Q: Which surface of the bacterial ribonuclease VapC does this antibody Fv cover?

The target sequence: MAAIYLDSSAIVKLAVREPESDALRRYLRTRRPRVSSALARTEVMRALLHQGEPARKAGRRVLANLDLLRVDNRVLDLAGGLLPFELRTLDAIHLATAQRLGVDLGRLCTYDERMRDAAEALGLVVIAPC

The starting binder: VH: QVQLQESGPGLVKPSETLSLTCTVSGFSLQIQFVHWVRQAPGKGLEWLGVINTKGTTQYNTPFTSRLTISVDTSKNQFSLKLSSVTAADTAVYYCARQHPGPLLHWGQGTLVTVSS VL: EIVLTQSPDFQSVTPKEKVTITCRASQSIFDQLHWYQQKPDQSPKLLIKSAKKLLSGIPSRFSGSGSGTDFTLTINSLEAEDAATYYCQQVYSKPWTFGQGTKLEIK

A: Mainly a helix carrying Glu113, Arg116, Asp117 and Glu120, and the largely nonpolar stretch after it, with Tyr27 and Arg107 nearby. Residues marked VH or VL are the binder's, the rest are the target's, and numbering is sequential along each chain. All structures and outcomes here are computed, not measured, and real binding may differ.

Q: Each trial is compared with the best design so far, the reference. Does VL D31Y lose or gain affinity relative to the start?

A: It is predicted to lose a great deal. VL Asp31 in CDR-L1 forms a salt bridge with Arg116. A bulky, neutral tyrosine cannot replace that charge, which probably explains why the variant has no reliable pose.

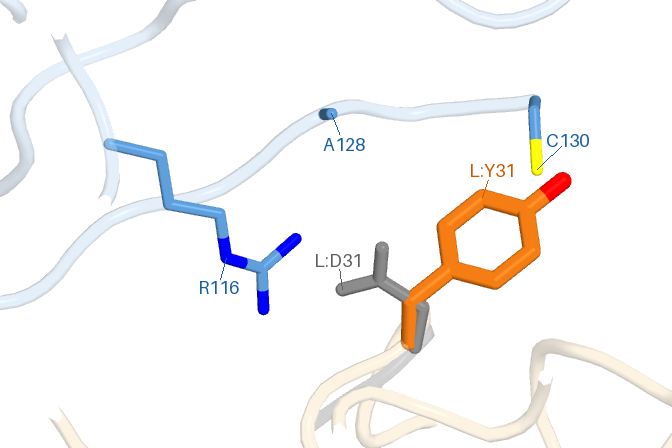
VL D31Y overlaid on the reference pose, with the old side chain gray, the new one orange, and target Arg116, Ala128 and Cys130 blue. These views use one predicted model apiece and draw its polar contacts as dashes; only those that persist from model to model count as bonds in the text.

Q: Is binding lost with VH Q98N and VH H99D?

A: Yes, predicted binding declines sharply. In CDR-H3, VH Gln98 hydrogen bonds to the Glu120 backbone, while VH His99 has no consistent contact. Asparagine may fall short, or aspartate may be repelled by the acidic helix, but the variant's placement is too uncertain to tell.

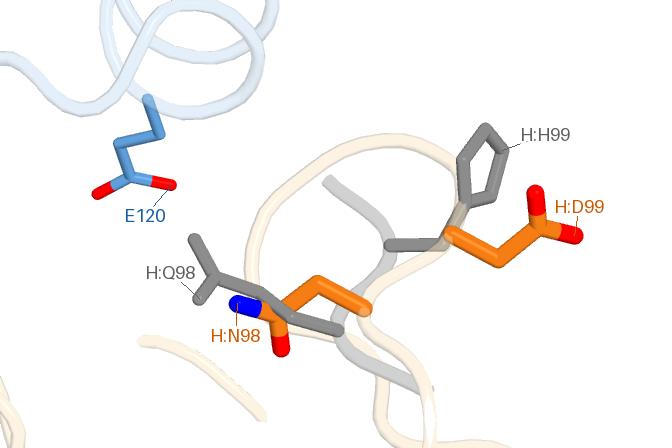
VH Q98N and VH H99D overlaid on the reference pose beside target Glu120.

Q: Could VL K53H weaken the interaction?

A: Yes, it is expected to weaken it greatly. VL Lys53 in CDR-L2 lies against Glu113 and forms a salt bridge with it, despite the like charge of Arg116 nearby. Histidine, shorter and mostly neutral, probably loses that pairing, and no clear binding mode remains.

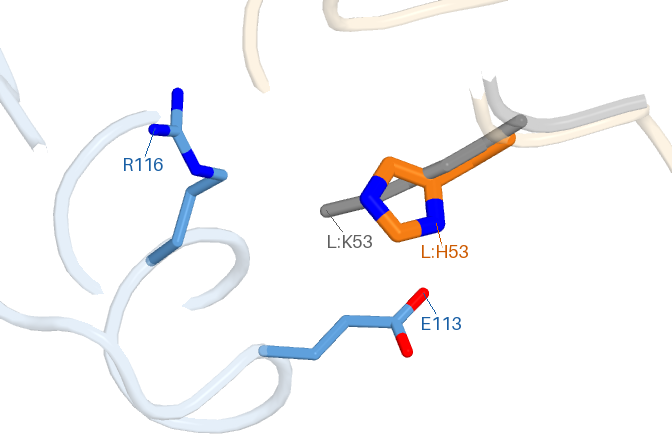
VL K53H with target Glu113 and Arg116.

Q: Imagine a version differing only by VH F33L and VL Y92F. How would its affinity compare?

A: Its predicted affinity is higher, and it becomes the reference. VH Phe33 in CDR-H1 rests on Leu122 and Gly123, whereas leucine only grazes Glu120 through Gly123. In CDR-L3, VL Phe92 lies against Arg107 as the tyrosine does, so the hydroxyl seems dispensable.

Elsewhere, VL Lys49 loses its salt bridge with Asp117, VH Pro100 its packing with Ala121, and VL Lys53 its packing with Glu113. The contacts do not explain the gain.

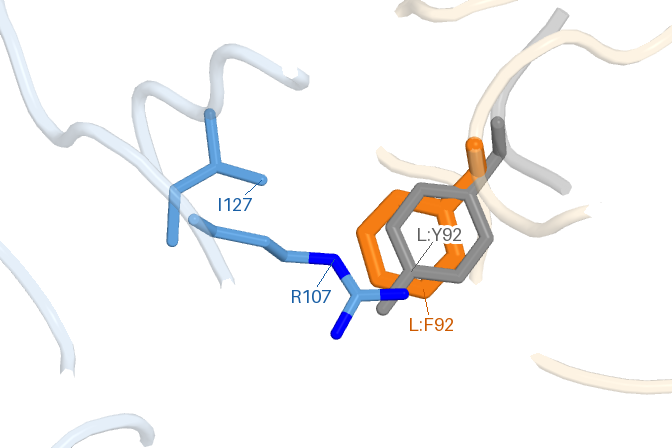
VL Y92F with target Arg107 and Ile127.

Q: Does adding VH P100M and VL Q32D lose or gain affinity?

A: It loses heavily in the prediction, with no settled pose. VH Pro100 in CDR-H3 sits against Asp117, and VL Gln32 in CDR-L1 hydrogen bonds to the Val126 backbone. Methionine may loosen the loop, and aspartate's side chain cannot donate a hydrogen bond. Either could be responsible.

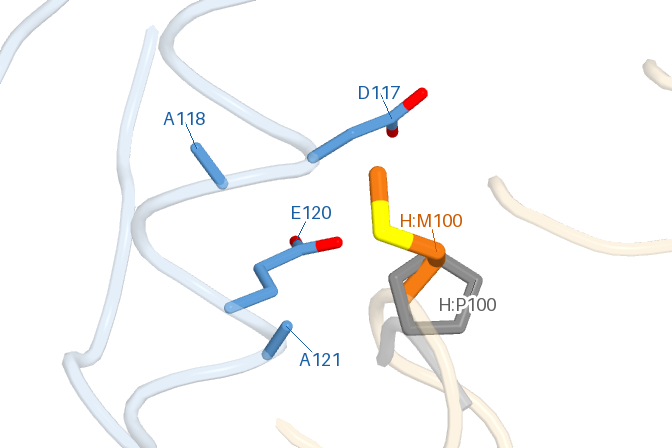
VH P100M overlaid on the reference pose near target Asp117, Ala118, Glu120 and Ala121.

Q: Is binding lost with VH P100I and VL S93K?

A: Yes, modelled binding falls steeply, and the pose becomes uncertain. VL Ser93 in CDR-L3 has no regular partner, so suspicion falls on removing the proline next to Asp117, though the added lysine may also matter.

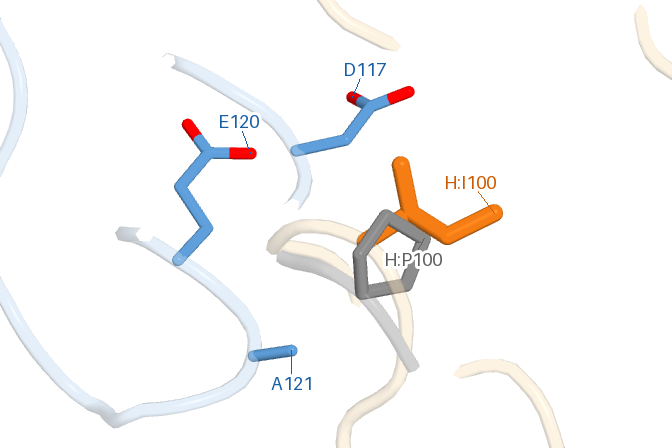
VH P100I overlaid on the reference pose near target Asp117, Glu120 and Ala121.

Q: Could VL F92Y with VL K94Q weaken the interaction?

A: Yes, a large weakening is predicted. VL Phe92 contacts Arg107 and VL Lys94 just brushes Gly123, while the variant cannot be placed reliably. The starting design accommodates tyrosine, so losing the lysine may be the problem, although its faint contact does not show why.

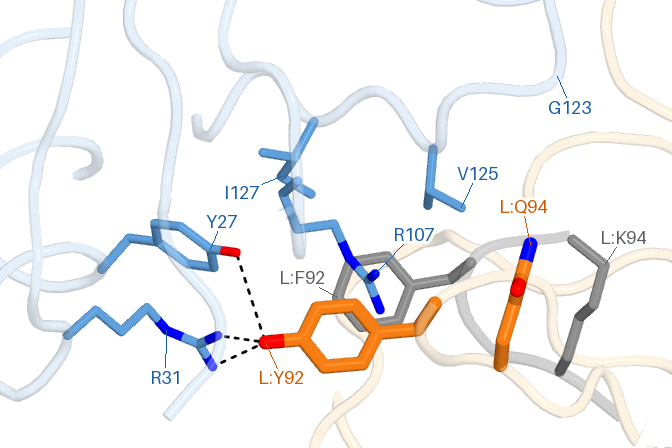
VL F92Y and VL K94Q with target residues including Arg107, Gly123 and Ile127.

Q: Suppose the only change is VH L29P. How would affinity compare?

A: Computed affinity is higher, making this the reference. VH Leu29 in CDR-H1 has no lasting contact, but proline packs against Phe85 in a target loop. VH Gln30 also gains contact with Pro84, and VH Pro100 regains Ala121. Proline's restricted backbone may hold CDR-H1 in a shape that suits this edge of the site.

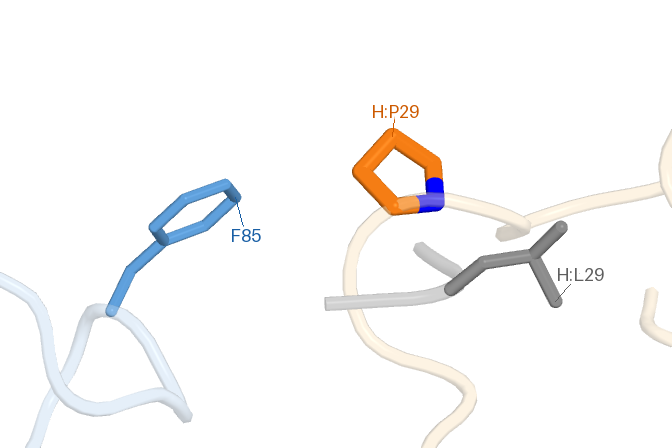
VH L29P beside target Phe85, with the previous binder overlaid on the new pose.

Q: Does the variant with VH Q30V and VH P100N lose or gain affinity?

A: It is expected to lose a lot. VH Gln30 lies against Pro84 and Phe85 and hydrogen bonds to the Phe85 backbone, a bond valine's side chain cannot make. VH Pro100 contacts Asp117 and Ala121, with a backbone-to-backbone hydrogen bond to the latter. Disturbing either site could explain the lack of a dependable pose.

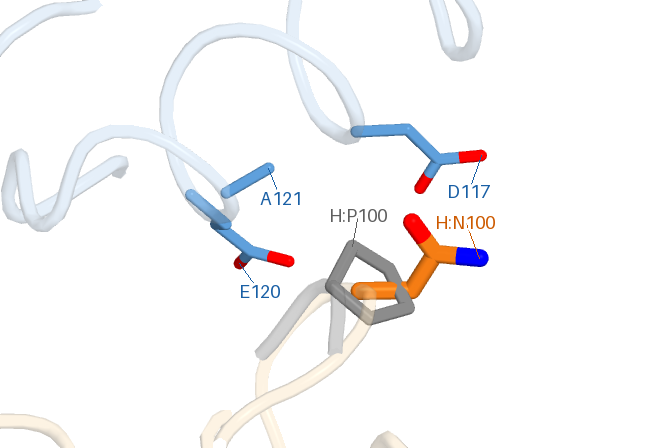
VH P100N overlaid on the reference pose near target Asp117, Glu120 and Ala121.

Q: Is binding lost with VH Q98K and VL K53Y?

A: Yes, predicted binding drops far below the reference, with no clear docking. Tyrosine removes the charge that VL Lys53 offers Glu113. Lysine might seem suited to an acidic helix, but VH Gln98 bonds to the backbone of Glu120, where geometry may matter more than charge.

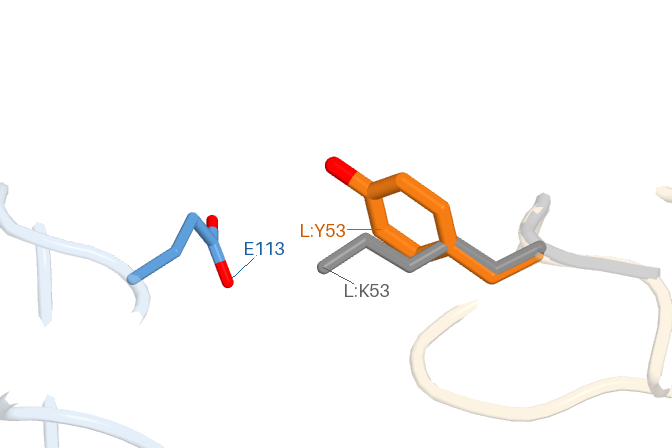
VL K53Y overlaid on the reference pose beside target Glu113.

Q: Could VH Q98A with VH G101H weaken the interaction?

A: Yes, severely, according to the prediction. Alanine lacks the amide that bonds to Glu120. VH Gly101 only skims that same residue, and histidine may crowd it or distort CDR-H3. The resulting pose is unreliable, and the two effects cannot be separated.

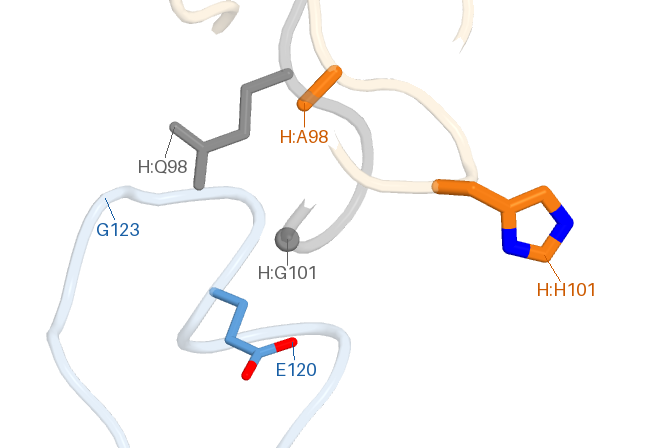
VH Q98A and VH G101H overlaid on the reference pose near target Glu120 and Gly123.

Q: Picture the reference with VL D31I and VL F92M. How would its affinity compare?

A: Predicted affinity is much lower, with no well-defined complex. Isoleucine cannot form the salt bridge to Arg116, echoing tyrosine at that position. Replacing VL Phe92 may also disturb its packing with Arg107 and Ile127 and its backbone hydrogen bond to Arg107.

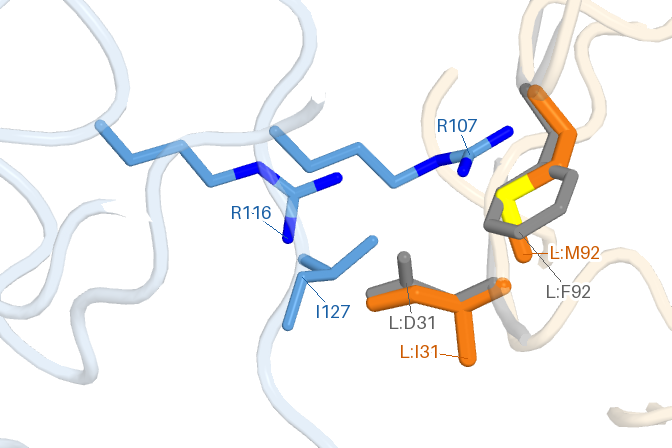
VL D31I and VL F92M overlaid on the reference pose near target Arg107, Arg116 and Ile127.

Q: Does VH L33F lose or gain affinity?

A: It loses predicted affinity, so leucine stays. Phenylalanine rests more fully on Leu122 and Gly123, but the backbone hydrogen bond between VH Pro100 and Ala121 disappears. The smaller leucine may let CDR-H3 sit better against the helix.

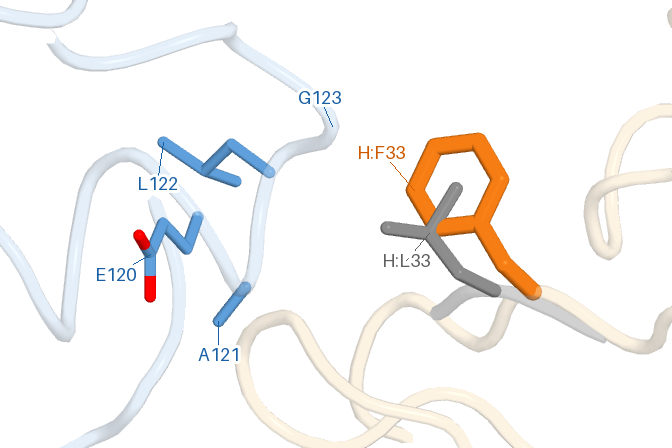
VH L33F with target Glu120, Ala121, Leu122 and Gly123.

Q: Is binding lost with VL Q32N and VL F92L?

A: No, a gain is predicted, and both changes join the reference. VL Asn32 keeps the hydrogen bond to the Val126 backbone and adds one to Arg116, while VL Ser50 loses its own to that arginine. VL Leu92 still lies against Arg107, without the backbone bond or the Ile127 contact, and VL Lys53 regains its packing with Glu113. The shorter amide may fit better, but neither change is tested alone.

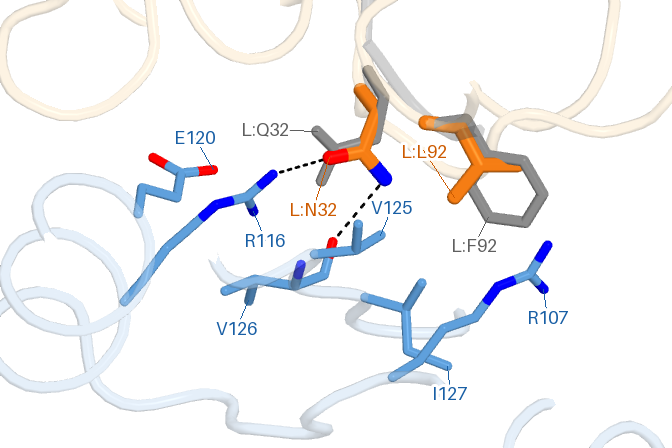
VL Q32N and VL F92L with target residues including Arg107, Arg116, Val126 and Ile127.

Q: Could VH P100E with VL F30L weaken the interaction?

A: Yes, it is modelled as far weaker, with no convincing pose. Glutamate puts a negative charge where VH Pro100 meets Asp117. VL Phe30 in CDR-L1 spreads across Tyr27, Ile127 and Pro129, a patch that leucine may cover less well.

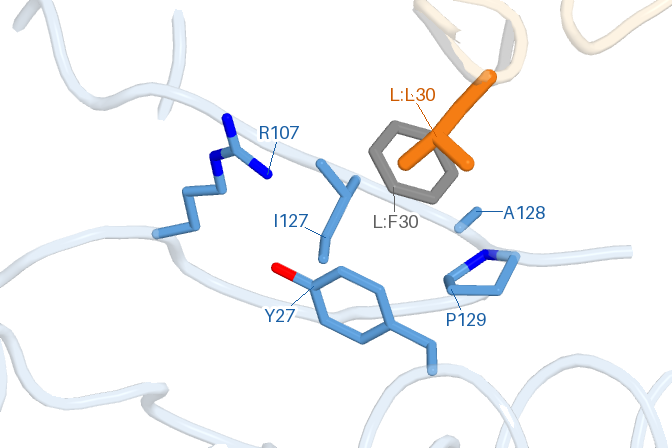
VL F30L overlaid on the reference pose near target residues including Tyr27, Ile127 and Pro129.

Q: Imagine VH G101Y together with VL L92D. How would affinity compare?

A: Expected affinity is far lower, and the binder's position is uncertain. Tyrosine may not fit where VH Gly101 approaches Glu120. Aspartate could in principle pair with Arg107, but it gives up the nonpolar surface that VL Leu92 lays against that side chain.

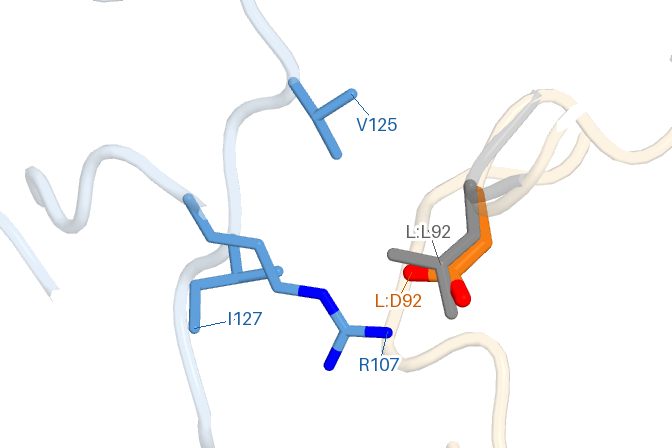
VL L92D overlaid on the reference pose near target Arg107, Val125 and Ile127.

Q: Which design ranks best overall?

A: The one carrying VH L29P, VH F33L, VL Q32N and VL Y92L. It is predicted to bind far better than the start, with a confidently modelled interface.

Its sequence: VH: QVQLQESGPGLVKPSETLSLTCTVSGFSPQIQLVHWVRQAPGKGLEWLGVINTKGTTQYNTPFTSRLTISVDTSKNQFSLKLSSVTAADTAVYYCARQHPGPLLHWGQGTLVTVSS VL: EIVLTQSPDFQSVTPKEKVTITCRASQSIFDNLHWYQQKPDQSPKLLIKSAKKLLSGIPSRFSGSGSGTDFTLTINSLEAEDAATYYCQQVLSKPWTFGQGTKLEIK

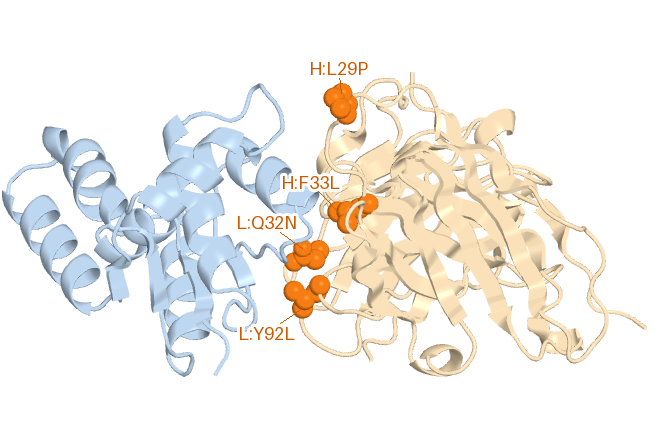
The whole final complex, with the target pale blue, the binder pale orange, and side chains that differ from the start as orange spheres.

Q: What does this target want from a binder?

A: The predictions favor complementary charges along the helix, with VL Asp31 facing Arg116 and VL Lys53 facing Glu113. Single changes support both, as they do a rigid VH Pro29 and the smaller VH Leu33 over phenylalanine.

The rest comes from paired changes and is less certain. The predictions favor amides that reach the target backbone, VH Gln98 at Glu120 and VL Asn32 at Val126, along with VH Gln30 against Leu83 and Pro84. They also favor an aromatic VL Phe30 over Tyr27, Ile127 and Pro129, a nonpolar VL Leu92 against Arg107, and a CDR-H3 that keeps VH Pro100 and VH Gly101.

They argue against neutralizing VL Asp31 or VL Lys53, replacing that proline or enlarging that glycine, and placing acids at VL positions 32 or 92.